User: My target is a hemerythrin domain-containing protein from Rhodobacterales. What site does this 63-residue minibinder cover?

Target: MGIDKNRAVRGGCSEPTSLAILAQPLEFIHDDHLRERHICAMIDEIAQHHMKEGAVRAVLNFLTNELPLHLQDEEEDIFPLLMRRCEPEDEIELAISKLTVDHAHAGADIPKIVEILEKLDAEGAKPNETESSVLTHFIAHSRRHLILENAVILPLARARLTDADLNNLSIRMGQRRSVKPPQEKRHEEHD

Starting binder: MTEEEKFRKEFTKELKEYKKKLNISDELYNIIKKGIFSYPIPLEELKEQAEVLLEFLDELDNQ

A model of the two together, with the target as the first chain:
């Protein structure tokens, strides 16, 4: 009881967050944060020369295909909604300012991380001391960033966003992930 | 008492001090507290989470 069925069905945070839960957009975002925390642990293992088979490719796939969409969910939708819905005492502007700076730093750093990982994948090699330091520094910043999102952003979103806000968020997150419009044919009306 | 239970009590005490200092409403305090303790994490990660939140609250106090 009280179990996280999405984790049980999908193997928890070891796989991309299921598009099936986009109807519950804050749960999707929460699972993305658990997913990113797991990815940070994999990067740490890579930096310490203790990587599992497939870890480098899994991290590359996350950084290139999942993380950019997650950041857009927050910057284009969640943060503006919170700015609109939060009360003055919620102090959401400081939290969003800090997180926006973090996202800019991640944007500058991700290409470097990807380059390192692509080299390791292509050569079947382990990171050198400089590469390990870059990886370790990246995950240290990422972990602190995720904590602030989980401790402030998500609780306020659950408390302040309306049902209409959540519905619109779900729709926009789906569009961002290239949800095609099967209704284009209009046969097979949704019964 | 477990190490986690002791840490949680100490962290809650510190959070209550910030609630008084910043004049945080009961509603907002409960939102924050529920958010921090809403999912299971290892004690080491809970300590890091507490550190980050308290730093954020300290920044609010210094605005």
């Amino acid at each position: 009881m009280g179990i996280d069925k999405n984790r049980a069905v999908r193997g928890g945070c070891s796989e991309p967050t299921s598009l099936a839960i986009l109807a519950q957009p804050l749960e999707f975002i929460h699972d993305d944060h658990l997913r990113e925390r797991h990815i940070c642990a994999m990067i740490d293992e890579i930096a310490q020369h203790h990587m599992k088979e497939g870890a480098v490719r899994a991290v590359l796939n996350f950084l290139t295909n999942e993380l950019p969409l997650h950041l857009q969910d927050e910057e284009e939708d969640i943060f503006p909604l919170l700015m609109r819905r939060c009360e003055p005492e919620d102090e959401i502007e400081l939290a969003i300012s800090k997180l926006t700076v973090d996202h800019a730093h991640a944007g500058a750093d991700i290409p470097k991380i990807v380059e390192i990982l692509e080299k390791l994948d292509a050569e079947g090699a382990k990171p050198n001391e400089t590469e390990s330091s870059v990886l370790t520094h990246f995950i240290a910043h990422s972990r602190r960033h995720l904590i602030l999102e989980n401790a402030v952003i998500l609780p306020l979103a659950r408390a302040r966003l309306t049902d209409a806000d959540l519905n619109n968020l779900s729709i926009r997150m789906g569009q961002r992930r290239s949800v095609k419009p099967p209704q284009e044919k209009r046969h097979e009306e949704h019964d | 008492m477990t190490e986690e239970e002791k840490f949680r009590k100490e962290f809650t005490k510190e959070l209550k001090e910030y609630k008084k200092k910043l004049n945080i409403s009961d509603e907002l305090y409960n939102i924050i507290k529920k958010g921090i303790f809403s999912y299971p994490i290892p004690l080491e990660e809970l300590k890091e989470q507490a550190e980050v939140l308290l730093e954020f609250l300290d920044e609010l106090d210094n605005q």

Advisor: The site is mostly helical, with hydrophobic target residues such as Leu94, Ile147, Leu148 and Val152 among charged ones. The structures and binding effects here are a model's plausible estimates, and none is measured.

User: Each round changes the incumbent, the best binder so far, and only an improvement replaces it. What about p.Asn23Asp with p.Leu28Ala? Asn23 grazes target Glu89, and Leu28 rests against target Glu89 and Asp90.

Advisor: Predicted affinity is lower. Asp23 has no steady partner, Ala28 scarcely reaches target Asp90, and binder Ser25 loses its hydrogen bond to target Glu89. The shorter alanine may loosen this edge.

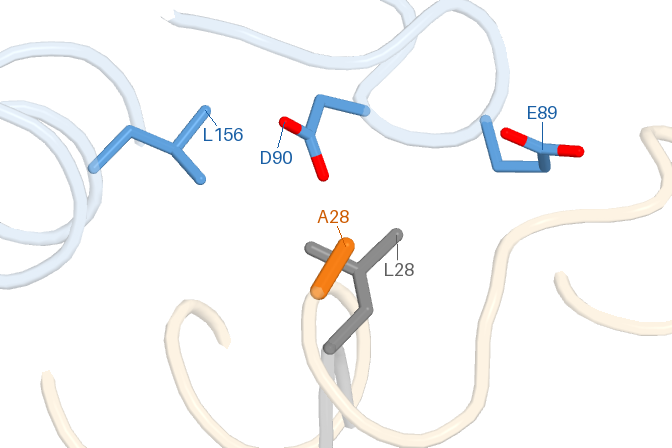
The change p.Leu28Ala, old side chain gray and new orange, with target Glu89, Asp90 and Leu156 in blue. Throughout, dashed lines are the polar contacts of just the one model drawn; some don't hold up in repeat predictions, and the text doesn't count them.

User: And p.Glu51His with p.Glu59Phe? Glu51 brushes target Arg144, while Glu59 touches target Leu94 and forms a salt bridge with target Lys98.

Advisor: Predicted binding is weaker, with no reliable placement of the binder. Losing the charge pair may contribute.

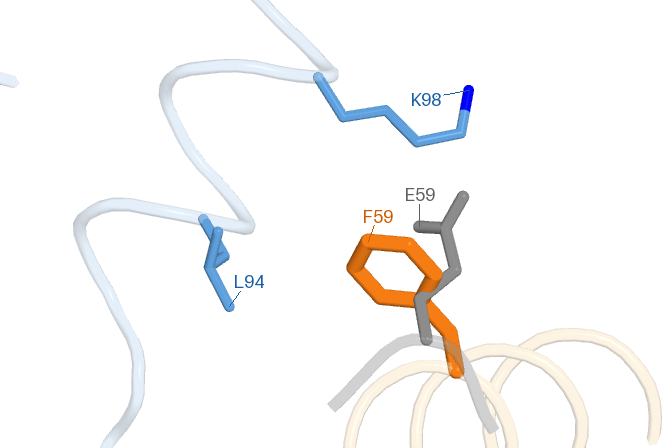
The change p.Glu59Phe with target Leu94 and Lys98.

User: What of p.Asn23Gln, p.Glu45Met and p.Glu59Arg? Asn23 skims target Glu89, and the glutamates pair with target Arg37 and Lys98, respectively.

Advisor: Computed binding goes down sharply. The pose is uncertain, but removing two acids that face positive residues is a plausible cause.

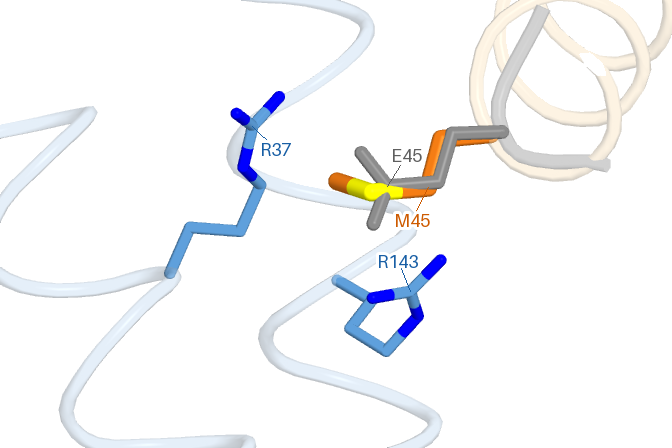
The change p.Glu45Met, overlaid on the incumbent's pose, with target Arg37 and Arg143.

User: How about p.Glu27Gln with p.Glu48Arg? Glu27 pairs with target Arg160 near target Glu89, and Glu48 with target Arg143.

Advisor: Predicted affinity decreases greatly, and no dependable pose emerges. Arginine at binder position 48 could turn attraction into repulsion.

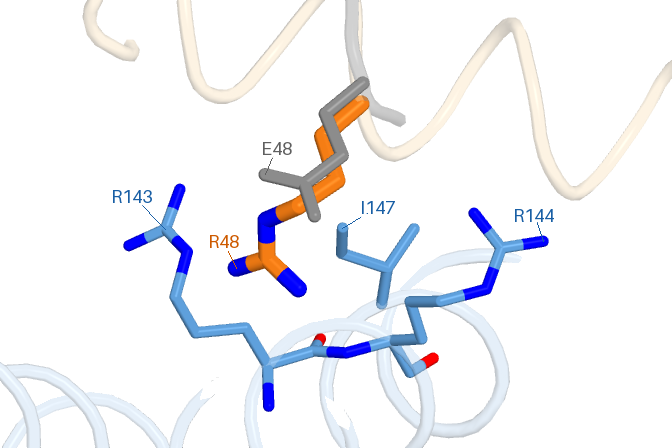
The change p.Glu48Arg, overlaid on the incumbent's pose, with target Arg143, Arg144 and Ile147.

User: Consider p.Gln49Ser, p.Phe56Arg and p.Glu59Ser in helix 3. Gln49 touches target Ile147, Phe56 lies against target Leu94, Ala95, Lys98, Leu148 and Val152, and Glu59 pairs with that lysine.

Advisor: This is a far poorer predicted binder, with no trustworthy contacts. Putting a charge into a largely hydrophobic patch is probably costly, though the serines may also matter.

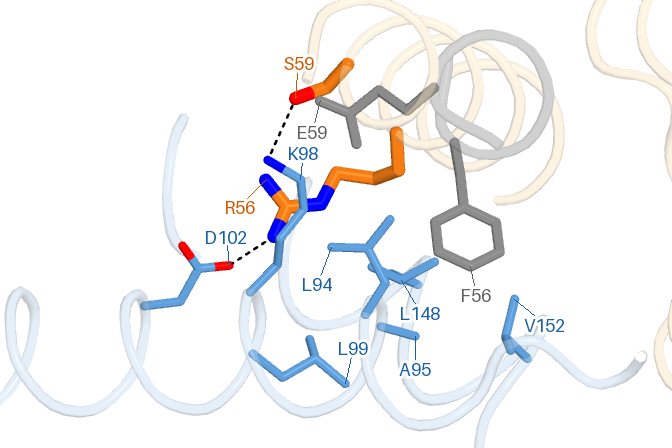
The changes p.Phe56Arg and p.Glu59Ser with target residues including Leu94, Lys98, Leu148 and Val152.

User: And p.Glu55Leu with p.Glu59Arg? These glutamates form salt bridges with target Arg144 and Lys98, respectively.

Advisor: Predicted binding is much weaker, and the placement is doubtful. Neither replacement offers the negative charge that those partners presumably prefer.

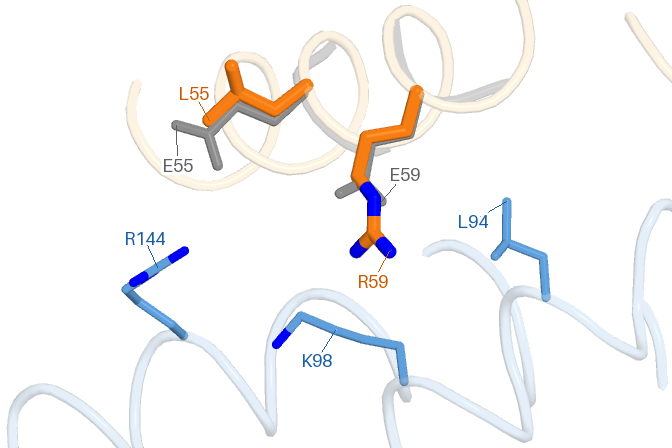
The changes p.Glu59Arg and p.Glu55Leu with target Leu94, Lys98 and Arg144.

User: What about p.Glu3Asp with p.Phe56Tyr? Glu3, in helix 1, has no steady target contact, while Phe56 occupies the hydrophobic patch.

Advisor: Predicted affinity is higher, so both changes enter the incumbent. Tyr56 keeps the ring's packing and adds a hydrogen bond to the backbone of target Glu91, while binder Glu59 gains packing against target Lys98. Asp3 has no steady contact, making tyrosine the likelier contributor, although this round does not separate them.

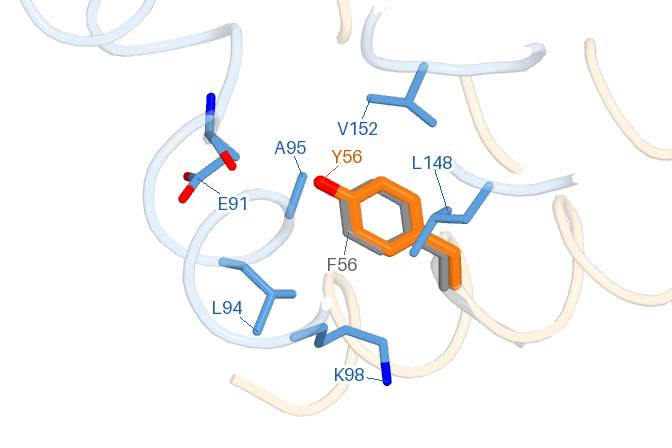
The change p.Phe56Tyr with target Glu91, Leu94, Ala95, Lys98, Leu148 and Val152.

User: How do p.Ser25Thr, p.Tyr29Phe and p.Asn30Glu fare? Ser25, in a loop, hydrogen-bonds to target Glu89. The others, in helix 2, lack steady target partners.

Advisor: Computed binding goes down. None of the new residues holds a target contact, and binder Leu28 slips off target Glu89. Losing touch with that glutamate may be the cost.

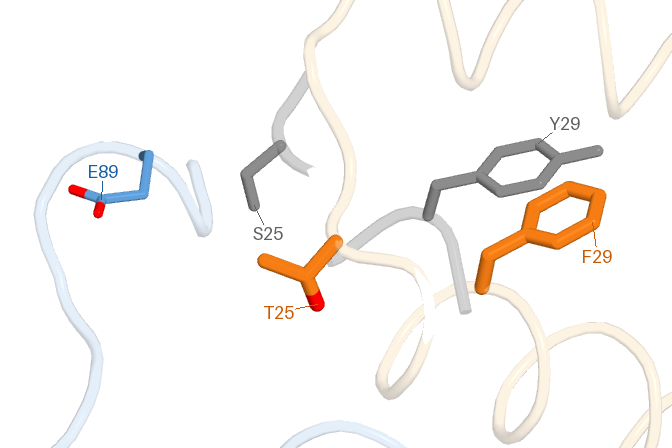
The changes p.Ser25Thr and p.Tyr29Phe with target Glu89.

User: And p.Tyr56Ile with p.Gln63Leu? Tyr56 covers the hydrophobic patch, and both it and the terminal Gln63 hydrogen-bond to target Glu91.

Advisor: Predicted affinity is far lower, without a credible pose. Neither new side chain can form those bonds, and isoleucine probably cannot replace a broad ring.

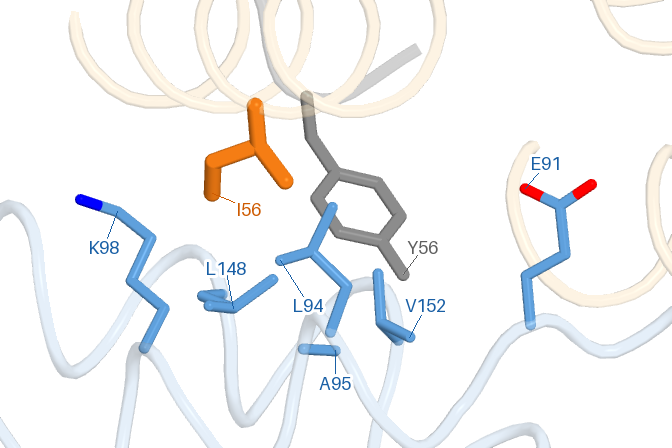
The change p.Tyr56Ile with target residues including Glu91, Leu94 and Leu148.

User: How about p.Glu59Lys with p.Leu60Val? Glu59 pairs with target Lys98, and Leu60 rests on target Glu91 and Leu94.

Advisor: Predicted affinity decreases steeply, and the binder's position is unresolved. Lys59 would likely repel target Lys98, while the shorter valine may cover less surface.

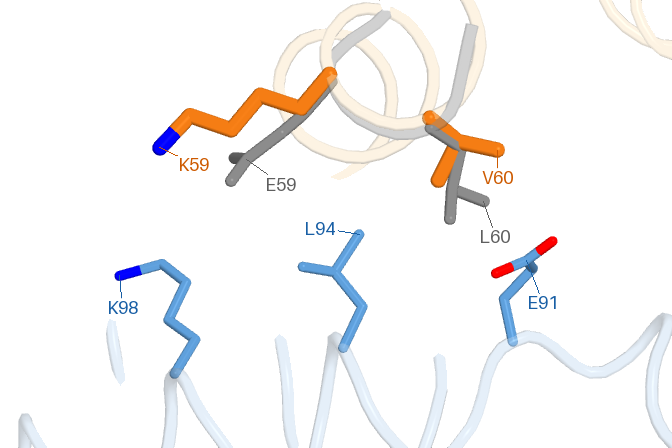
The changes p.Leu60Val and p.Glu59Lys with target Glu91, Leu94 and Lys98.

User: What of p.Gln49Arg with p.Tyr56Phe? Gln49 lies against target Ile147, and Tyr56 spans the patch and target Glu91.

Advisor: Predicted binding is much weaker. Both replacements keep their packing, but the tyrosine's hydrogen bond disappears. Binder Glu48 also loses a salt bridge to target Arg37, and binder Glu59 its packing against target Lys98. The missing hydroxyl, the added positive charge or both could be responsible.

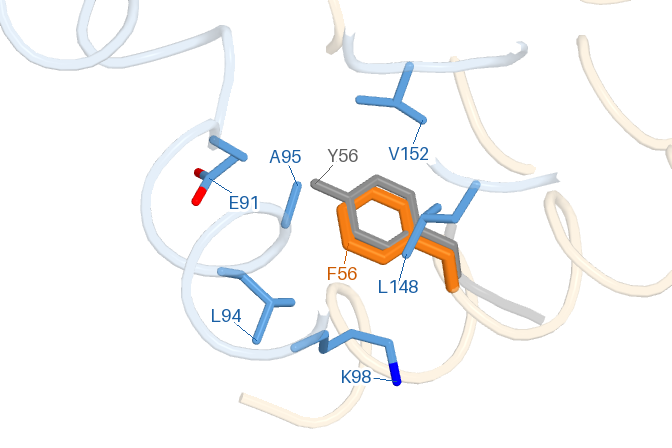
The change p.Tyr56Phe with target Glu91, Leu94, Ala95, Lys98, Leu148 and Val152.

User: Consider p.Glu27Ser, p.Ile32Leu and p.Gln63Arg. Glu27 pairs with target Arg160 but sits near the like charge of target Glu89. Ile32 has no lasting contact, and Gln63 hydrogen-bonds to target Glu91.

Advisor: This is a better predicted binder and becomes the incumbent. Ser27 only grazes the old partners, Leu32 reaches target Val152, and Arg63 forms a salt bridge with target Glu91. Reduced repulsion, added packing and the new charge pair could each help.

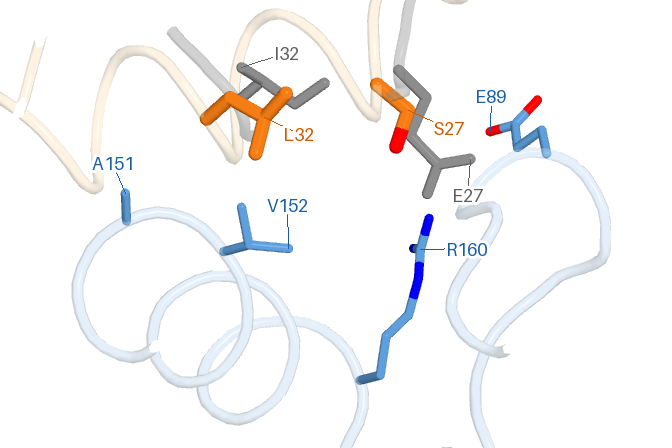
The changes p.Glu27Ser and p.Ile32Leu with target Glu89, Ala151, Val152 and Arg160.

User: And p.Ser27Arg with p.Tyr56Phe? Ser27 brushes target Glu89 and Arg160, while Tyr56 sits on the patch and bonds to the backbone of target Glu91.

Advisor: Computed binding goes down a long way. Arg27 presses against target Arg160, and Phe56 stays on the patch without the hydrogen bond. Repulsion between the arginines may add to any cost of removing the hydroxyl.

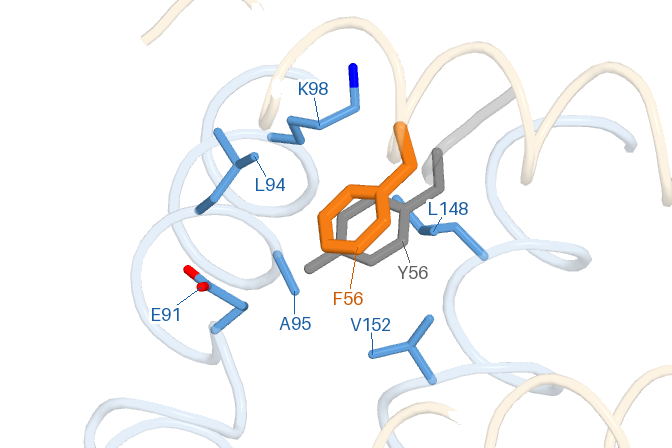
The change p.Tyr56Phe with target residues including Glu91, Ala95, Leu148 and Val152.

User: What about p.Leu28His with p.Glu48Tyr? Leu28 touches target Asp90. Glu48 pairs with target Arg37 and Arg143 and lies against target Ile147.

Advisor: Predicted affinity is much lower. His28 hydrogen-bonds to the backbone of target Glu89 and Asp90, but Tyr48 keeps only the packing against target Ile147. The lost salt bridges probably outweigh the new bonds.

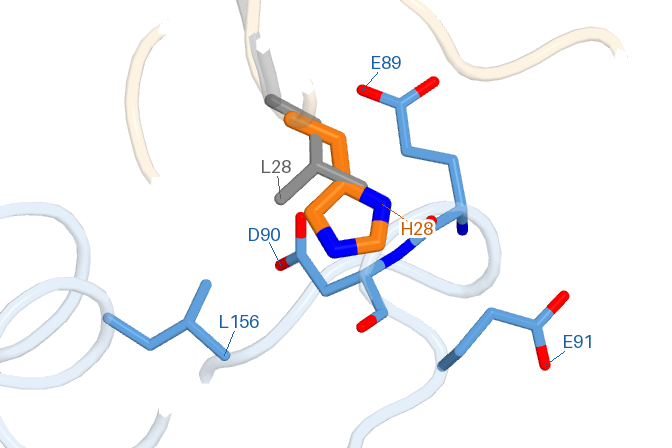
The change p.Leu28His with target Glu89, Asp90, Glu91 and Leu156.

User: How do p.Leu28Lys, p.Leu32Ile and p.Leu53Ile fare? Leu28 meets target Asp90, Leu32 meets target Val152, and Leu53 skims target Ala151 and Val152.

Advisor: Predicted binding is weaker. Lys28 bonds to the backbone of target Glu89 and Asp90, Ile53 rests on target Ala151, and binder Glu51 pairs with target Arg144. However, Ile32 leaves target Val152 and binder Tyr56 loses its hydrogen bond. Isoleucine branches closer to the backbone than leucine and may fit less well here.

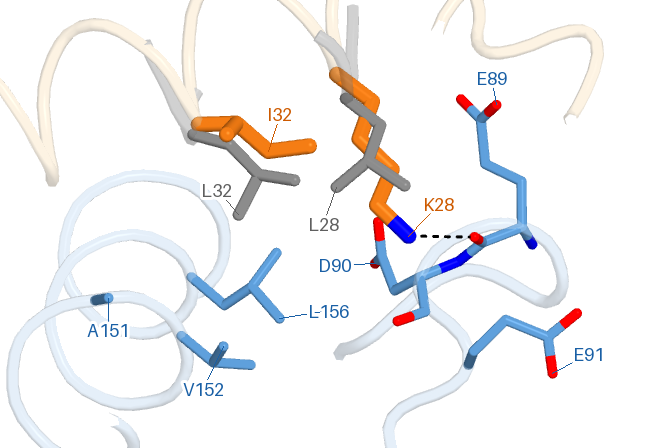
The changes p.Leu28Lys and p.Leu32Ile with target residues including Glu89, Asp90, Ala151 and Val152.

User: And p.Leu53Ile with p.Glu55Thr? Leu53 lightly touches target Ala151 and Val152, and Glu55 pairs with target Arg144.

Advisor: The result is a far poorer predicted binder. Ile53 again meets target Ala151, but Thr55 finds no steady partner, and binder Glu48 loses its salt bridge to target Arg143. Broken charge pairs may explain it, and both new residues also tend to suit helices less well.

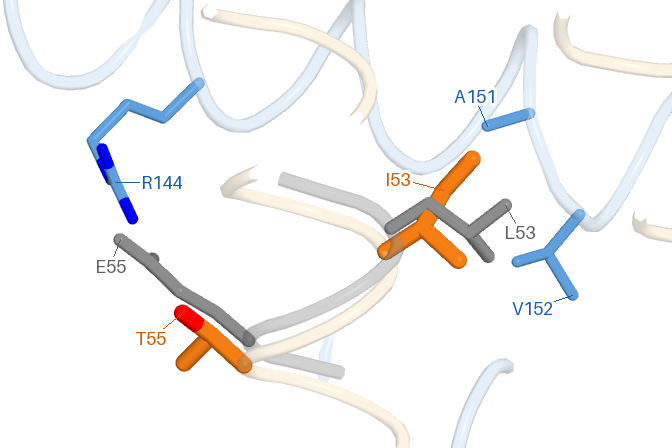
The changes p.Leu53Ile and p.Glu55Thr with target Arg144, Ala151 and Val152.

User: What of p.Leu32Ile with p.Pro40Gly? Leu32 lies against target Val152, while Pro40, in a loop, has no regular target partner.

Advisor: Predicted affinity decreases greatly. Ile32 merely brushes target Ala151, and Gly40 holds no contact. Lost packing and a more flexible loop are both plausible causes.

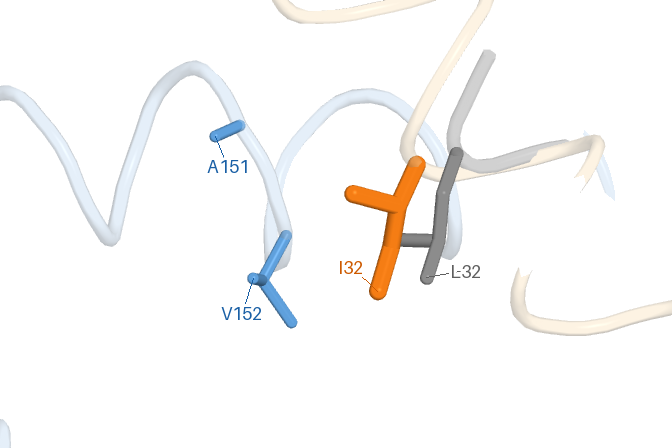
The change p.Leu32Ile with target Ala151 and Val152.

User: How about p.Ser25Pro with p.Asp58Glu? Ser25 now rests against target Glu89, and Asp58, in helix 3, lacks a steady partner.

Advisor: Computed binding goes up, and both changes join the incumbent. Pro25 keeps the contact with target Glu89, Glu58 gains none, and binder Tyr56 loses its hydrogen bond. The contacts do not explain the gain, though proline may stiffen the loop.

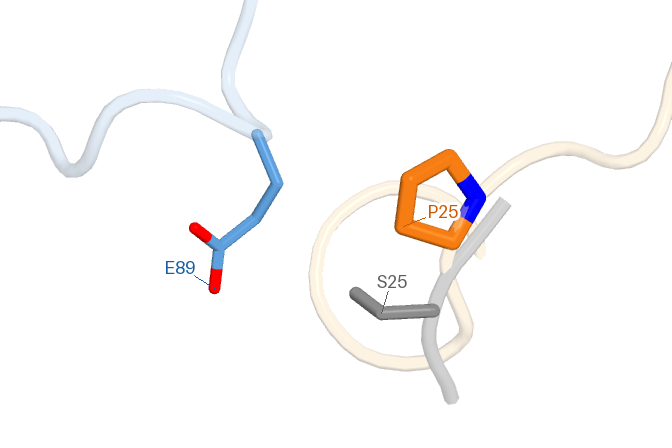
The change p.Ser25Pro with target Glu89.

User: Which design is best overall?

Advisor: This incumbent is, with far higher predicted affinity than the start and a confidently modelled interface. It carries p.Glu3Asp, p.Ser25Pro, p.Glu27Ser, p.Ile32Leu, p.Phe56Tyr, p.Asp58Glu and p.Gln63Arg.

Final binder: MTDEEKFRKEFTKELKEYKKKLNIPDSLYNILKKGIFSYPIPLEELKEQAEVLLEYLEELDNR

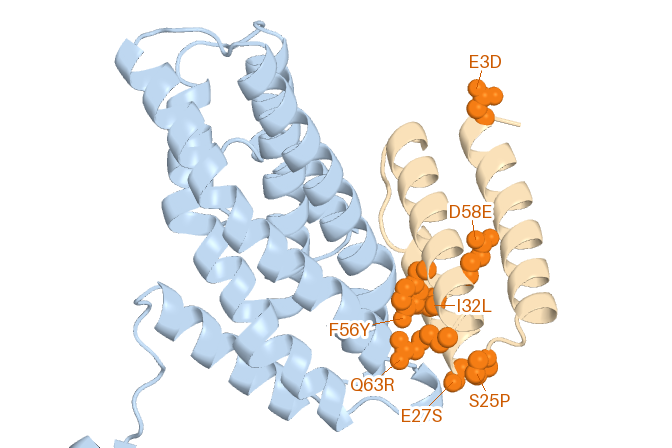
The final complex, target pale blue and binder pale orange, with side chains that differ from the start as orange spheres.

User: What does this target want from a binder?

Advisor: The predictions favor an aromatic ring at binder position 56, over target Leu94, Ala95, Leu148 and Val152. Tyrosine appears best of those tried, although its hydrogen bond is absent from the final model. Binder Leu28, Ile31, Leu32, Val52 and Leu60 supply further hydrophobic packing, Pro25 suits the loop, and Tyr39 hydrogen-bonds to target Glu27 and Arg158.

They also favor acids along helix 3: binder Glu45 and Glu48 facing target Arg37 and Arg143, and binder Glu59 facing target Lys98. Binder Glu55 seems worth keeping too, though it pairs with target Arg144 only in earlier models.

The predictions argue against positive charges at binder positions 27, 48, 49, 56 and 59, isoleucine at 32, 53 or 56, and replacing Leu28. Every round combines changes, so each single-position preference remains an inference.